Interviewer: The target is a FlgD Ig-like domain-containing protein from a Gemmatimonadota bacterium: MREDDPPKGFKLEQNYPNPFNPETRIPFTLDESLFEDGEPPAVSIRIFNILTQYVASPVALRVPGGDRLPVLQMEYPAPGRYEAYWDGRDRNGNLVASGIYLVQMTVGGKKDFIKMFVTK

The starting antibody Fv, with heavy chain (HC) and light chain (LC) each numbered sequentially, is: VH: EVQLVESGGGLVQPGGSLRLSCAASGFTLSDYLIHWVRQAPGKGLEWVASIYPLRDITSYADSVKGRFTISADTSKNTAYLQMNSLRAEDTAVYYCARSEITTFPRDDDDSFYWGQGTLVTVSS VL: DIQMTQSPSSLSASVGDRVTITCRASQSDITDAAWYQQKPGKAPKLLIYSNTKLQSGVPSRFSGSRSGTDFTLTISSLQPEDFATYYCQQDSGIRTTFGQGTKVEIK

Here is the predicted structure of the unmutated complex.
Amino acid sequence: MREDDPPKGFKLEQNYPNPFNPETRIPFTLDESLFEDGEPPAVSIRIFNILTQYVASPVALRVPGGDRLPVLQMEYPAPGRYEAYWDGRDRNGNLVASGIYLVQMTVGGKKDFIKMFVTK
Amino acid sequence: EVQLVESGGGLVQPGGSLRLSCAASGFTLSDYLIHWVRQAPGKGLEWVASIYPLRDITSYADSVKGRFTISADTSKNTAYLQMNSLRAEDTAVYYCARSEITTFPRDDDDSFYWGQGTLVTVSS
Amino acid sequence: DIQMTQSPSSLSASVGDRVTITCRASQSDITDAAWYQQKPGKAPKLLIYSNTKLQSGVPSRFSGSRSGTDFTLTISSLQPEDFATYYCQQDSGIRTTFGQGTKVEIK
């Protein structure tokens, strides 16, 4: 159990709006420690339904070379706060059903999760 | 020291039930993604179920969905796997394992700790 | 369910050989893999995580790579203690899955 160590890594923040229809933004923060190697961290964000089946990945916003592409192993250039965007559609382009969805963020094998609520 | 200790394995008849326990020490279990992974004799590793108690997330492999339930008791720092309607193909060593998450980063760099396993035998 | 197709299922090699084991993911959203070593009677031991990152205490002769949905574990110079079964694991989602395993035997 760590009590005194500063956090290292990243933080997935609550999406806004929440609940939403049909689109939302998913904020997250990349800590300076992820950049100490000189290699940009690769970030993945995945959205799952309540059965933990993959639905989609939100797209990156305002990332050089990655704008509006799915956040899957996407390299980020600098520490800071970022947002990803989800239009509420699955990989087939269909709007998803109302309900609870899970968001997973992965960097360097470590994960963070939030829940988000789609309303119609 | 991080430890995961599985218990509750044994011999059971087809259609029977068992409850496996995974006692954690050296970390707060509810802060991590906890998995059950099984290995049939002479076979490979098969993921069974996961729980992330902090977010109330559970997930199951198709082969066990509807028969097995993963849970955690945070006051005992213990995860459980309730196995119902057991079949011969459920015979395996069942491992408990922990994934790391960044909400509570640690200095140790193992991203997936394993227990020593507990044997479940489903046989007439 | 997501499939990780691991090959070969077994191989024989001499001490000093370069050994390559491959996993292919069934879906393109699978971008993260880990590699495990397992010796008889023991729990699996993590070797590589996040495709390329070497776990602490693991010899540098082990390395990992990714190209699309293909994930590779390489042992640059096989040692006698590397006789074991190796598994890939996709670690991209909540539903994690393993390859079928590769048994490495020393000639």

Designer: Every structure and binding effect here is a computed prediction, not a measurement.

Interviewer: The first trial is HC S59->R. This CDR-H2 serine hydrogen-bonds to target T52 and rests against it. Is the predicted effect on affinity positive, negative or null?

Designer: Strongly negative. No reliable pose emerges. Arginine is probably too long for a spot where a small hydroxyl sits close to the target. The starting design remains the incumbent.

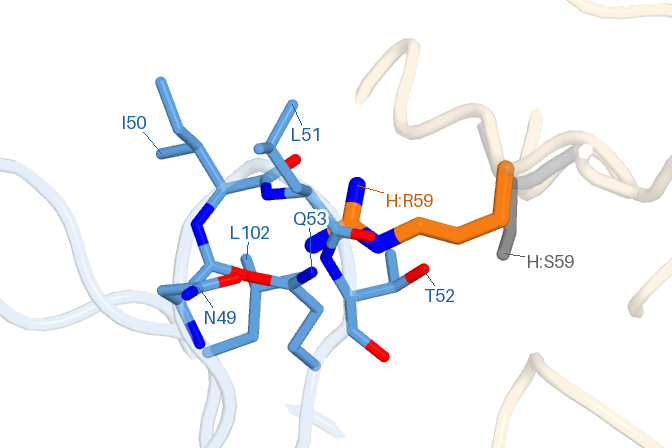
HC S59->R laid onto the earlier pose near target T52, with the old side chain gray, the new one orange and target residues blue. Throughout, dashed lines are the polar contacts of just the one model drawn; the text goes by what most predictions agree on, which may be fewer bonds.

Interviewer: LC R95, in CDR-L3, also lies against target T52. Is predicted binding worse or better with R95->N?

Designer: Neither; it is about unchanged. Asparagine makes no lasting target contact, so arginine's touch seems to contribute little. The swap isn't kept.

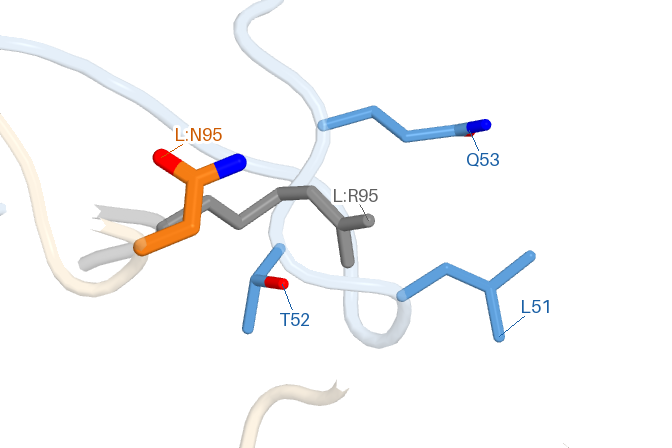
LC R95->N near target L51, T52 and Q53.

Interviewer: LC Q27, in CDR-L1, has no consistent contact with the target. If I skip Q27->E, do the predictions say I miss a better binder?

Designer: Yes, it is predicted to bind better, and becomes the incumbent. Glutamate forms a salt bridge with target R91, which already pairs with LC D29. Adding negative charge with almost no change in shape likely suits that basic patch.

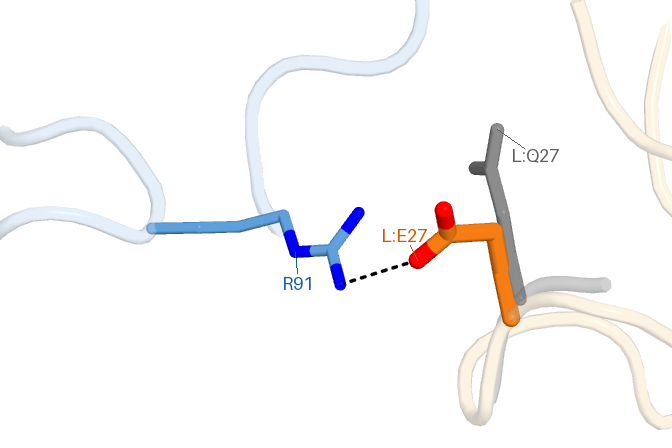
LC Q27->E with target R91.

Interviewer: In the incumbent, HC E100 of CDR-H3 only grazes target G109 and K111. Would E100->R be expected to lose grip?

Designer: Yes, the modelled grip loosens. Arginine hydrogen-bonds to the backbone of target G108 and lies against G109 and K110, but that puts its positive charge near K110's. HC R55 also loses its backbone bond to target K115. Repulsion plausibly outweighs the added contact, so glutamate stays.

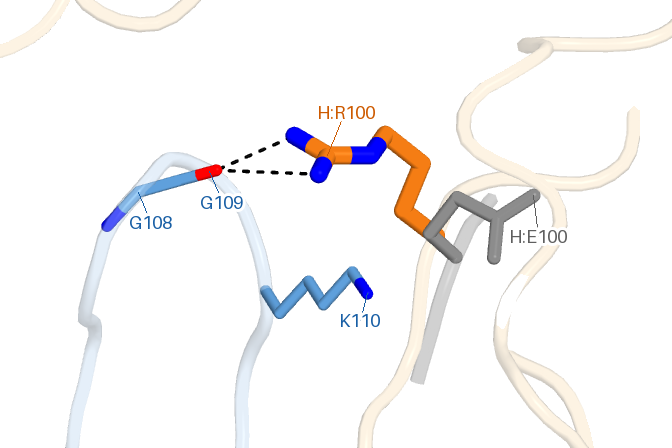
HC E100->R beside target G108, G109 and K110.

Interviewer: LC S92, in CDR-L3, hydrogen-bonds through its backbone to target R46 and Q104. Does S92->F compromise predicted binding relative to the incumbent?

Designer: Yes, severely, and serine stays. The complex has no dependable pose. With the backbone so close to the target, there may be no room for an aromatic ring.

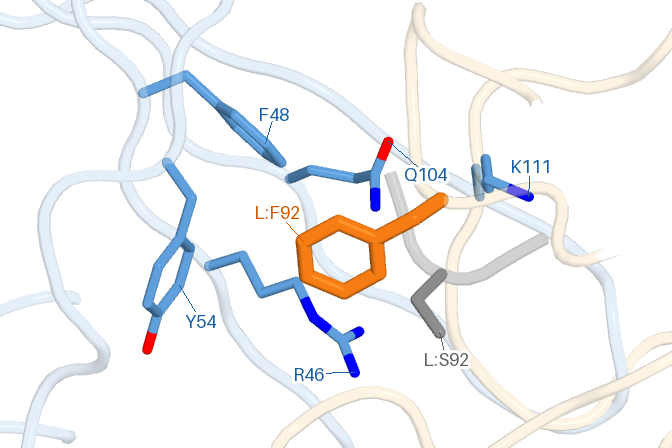
LC S92->F laid onto the earlier pose among target R46, F48, Y54, Q104 and K111.

Interviewer: HC R55, in CDR-H2, hydrogen-bonds to the backbone of target F113, while its own backbone bonds to K115. Does R55->N represent a predicted improvement?

Designer: No, a large regression, with no trustworthy placement of the antibody. Asparagine can hydrogen-bond too, but probably lacks the reach to fasten this loop to the target strand. Arginine is retained.

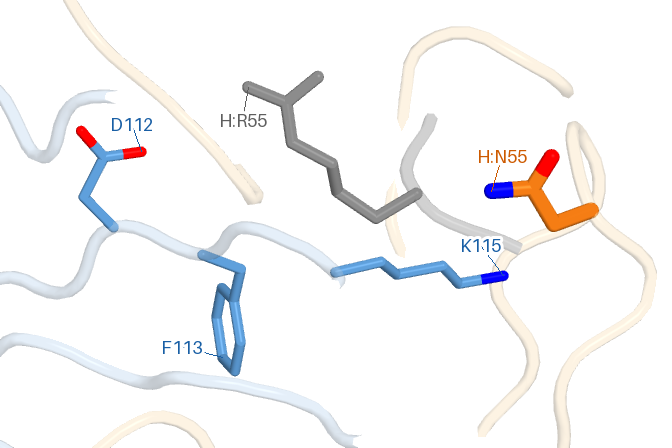
HC R55->N laid onto the earlier pose near target D112, F113 and K115.

Interviewer: Nearby, HC Y52 leans on target F113. How would you rate Y52->H for predicted affinity?

Designer: Negative. Histidine still meets F113, and HC L33 now joins in, so the contacts alone don't explain the decline. A smaller, more polar ring may cover phenylalanine less well. Tyrosine stays.

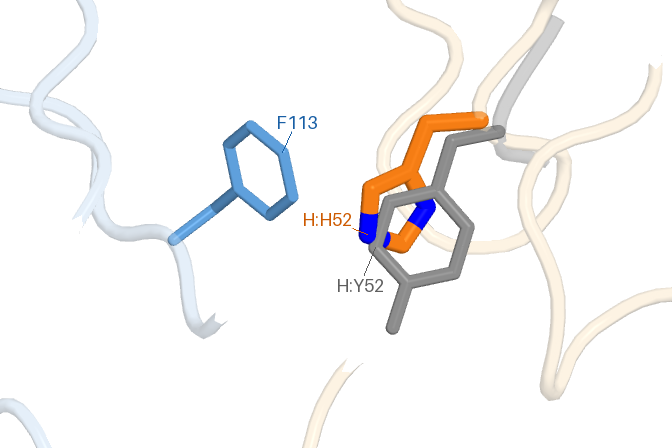
HC Y52->H against target F113.

Interviewer: LC D29, in CDR-L1, forms a salt bridge with target R91, touches Y54, and bonds through its backbone to R46. Is modelled binding worse or better with D29->L?

Designer: Far worse. The antibody adopts a different pose, with leucine against target L61, R68 and Y85. Losing the charge that pairs with R91 likely removes an anchor for the original arrangement. The incumbent stands.

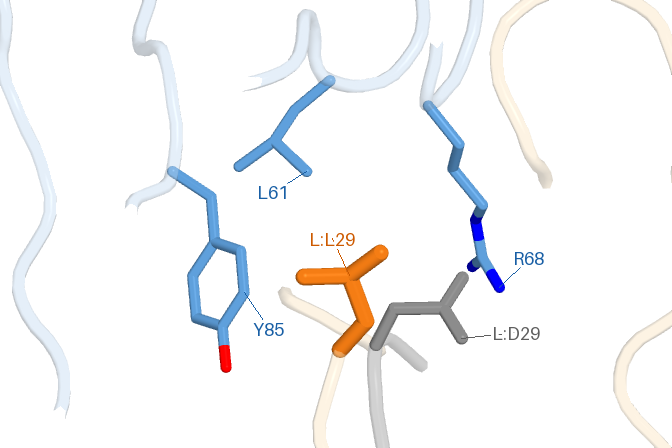
LC D29->L, with the old binder laid onto the new pose, near target L61, R68 and Y85.

Interviewer: LC I94, in CDR-L3, sits against target T52 and F113. Would leaving out I94->Q cost me a better predicted binder?

Designer: No, leave it out; computed binding falls sharply. The pose changes, with glutamine touching target P64 and bonding to the backbone of G65. A polar amide is presumably a poor substitute for a hydrophobic side chain beside F113.

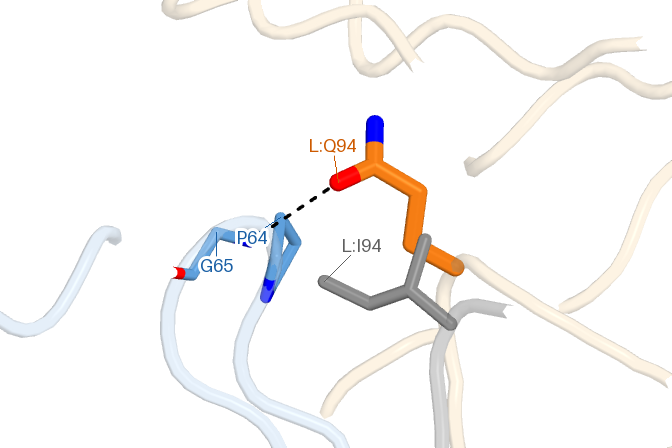
LC I94->Q, with the old binder laid onto the new pose, near target P64 and G65.

Interviewer: The next trial pairs HC R106->W with LC G93->R. R106, in CDR-H3, has no stable target contact, while G93, in CDR-L3, brushes target F48, Q104 and K111. Would this variant lose grip in the prediction?

Designer: Yes, by a wide margin, and no convincing pose appears. Arginine might crowd the interface or repel target K111, and tryptophan might disturb CDR-H3. Their effects can't be separated, and neither is kept.

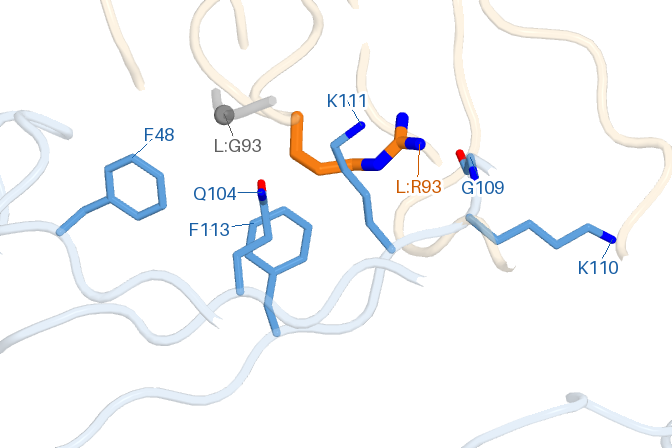
LC G93->R laid onto the earlier pose near target F48, Q104, K111 and F113.

Interviewer: Take that same lightly touching glycine alone. Does LC G93->V compromise predicted binding?

Designer: No, it's an improvement and the new incumbent. Valine nestles against target F48 and Y54, and HC E100 gains a salt bridge with target K110. A compact hydrophobic group seems to fill space beside the aromatic rings that glycine leaves empty.

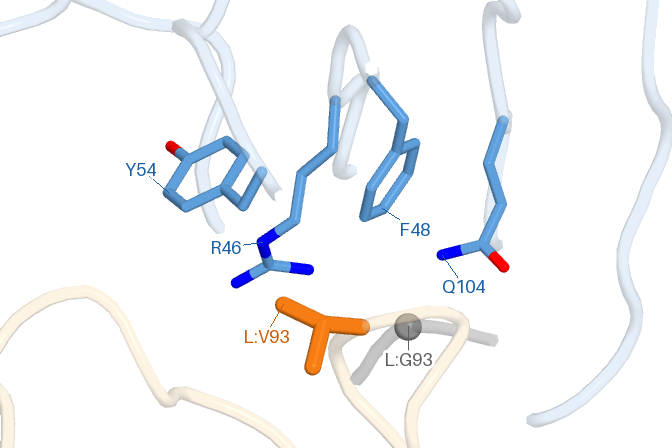
LC G93->V among target R46, F48, Y54 and Q104.

Interviewer: Now HC S99->M together with HC R106->S, both in CDR-H3. Neither old residue holds a target contact. Is this variant a predicted improvement?

Designer: Yes, and both swaps enter the incumbent. Methionine only skims target K111, and the new serine makes no persistent contact. Elsewhere, HC D31 gains a salt bridge with target R2, HC E100 trades its contacts with K110 for a hydrogen bond to K111's backbone, and HC T102 leaves target F10. The benefit looks indirect, perhaps through loop shape or less positive charge near a basic surface. Neither swap can be credited alone.

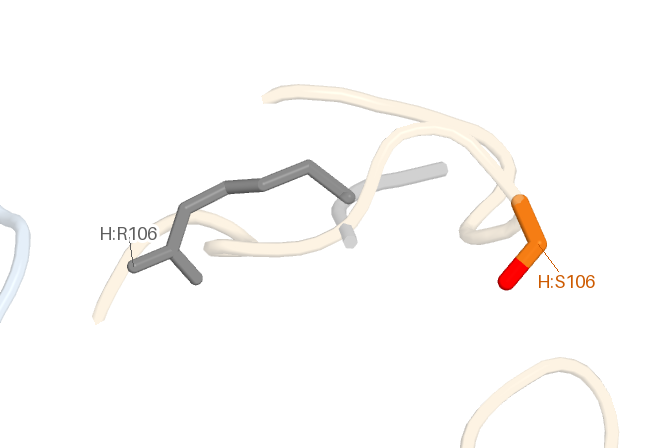
HC R106->S, with the old binder laid onto the new pose and no target residue close enough to draw.

Interviewer: Back to LC S92 and its backbone bonds to target R46 and Q104. Is S92->G positive, negative or null for predicted affinity?

Designer: Negative, although both bonds survive. HC R55 gains a salt bridge with target D112 but loses its bond to K115. The HC D31 bridge to target R2 goes too, as does HC I101's contact with target K110. Glycine's flexibility may unsettle the fit, so serine stays.

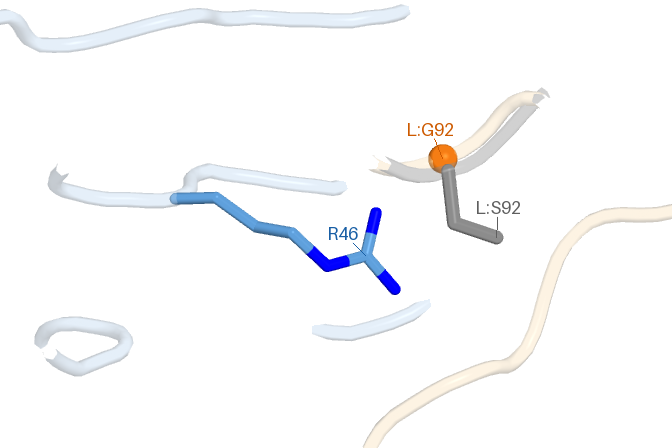
LC S92->G beside target R46.

Interviewer: Consider HC D56->E with LC S92->T. D56, in CDR-H2, has only a faint contact with target K115, and S92 has those same backbone bonds. Is predicted binding worse or better?

Designer: Worse, so neither carries forward. Glutamate finds no steady partner. Threonine keeps the bond to target Q104 but now just rests against R46. HC I57 loses contact with target F113, and HC E100 and I101 lose their bonds to the backbones of target K111 and G109. Threonine's extra methyl may crowd the site, though either swap could be responsible.

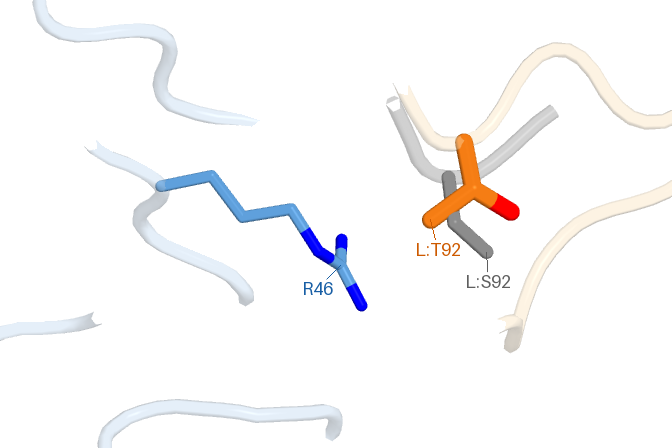
LC S92->T beside target R46.

Interviewer: Which design comes out best overall?

Designer: The one carrying LC Q27->E, LC G93->V, HC S99->M and HC R106->S. It is predicted to bind far better than the start, with a confidently modelled interface. Its sequence is: VH: EVQLVESGGGLVQPGGSLRLSCAASGFTLSDYLIHWVRQAPGKGLEWVASIYPLRDITSYADSVKGRFTISADTSKNTAYLQMNSLRAEDTAVYYCARMEITTFPSDDDDSFYWGQGTLVTVSS VL: DIQMTQSPSSLSASVGDRVTITCRASESDITDAAWYQQKPGKAPKLLIYSNTKLQSGVPSRFSGSRSGTDFTLTISSLQPEDFATYYCQQDSVIRTTFGQGTKVEIK

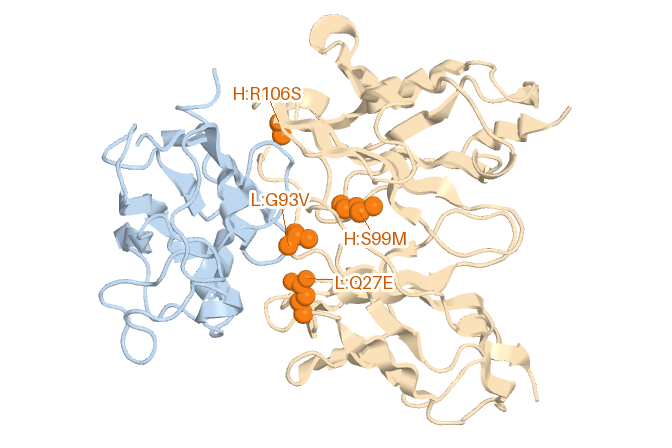
The whole final complex, with the target pale blue, the binder pale orange and side chains that differ from the start as orange spheres.

Interviewer: What does this target want from a binder?

Designer: The predictions favor acidic side chains facing its basic residues: LC E27 and D29 at target R91, with HC D31 at R2 and LC D91 at K111 also forming salt bridges. Its aromatic residues suit hydrophobic partners: LC V93 at target F48 and Y54, and LC I94 and HC Y52 at F113.

They also favor a long arginine at HC 55 to reach the backbone of target F113, and small serines at HC 59, beside target T52, and LC 92, beside target R46 and Q104. They disfavor bulk at either serine, glycine at LC 92, positive charge at HC 100, loss of the acid at LC 29, and more polar replacements at LC 94 or HC 52.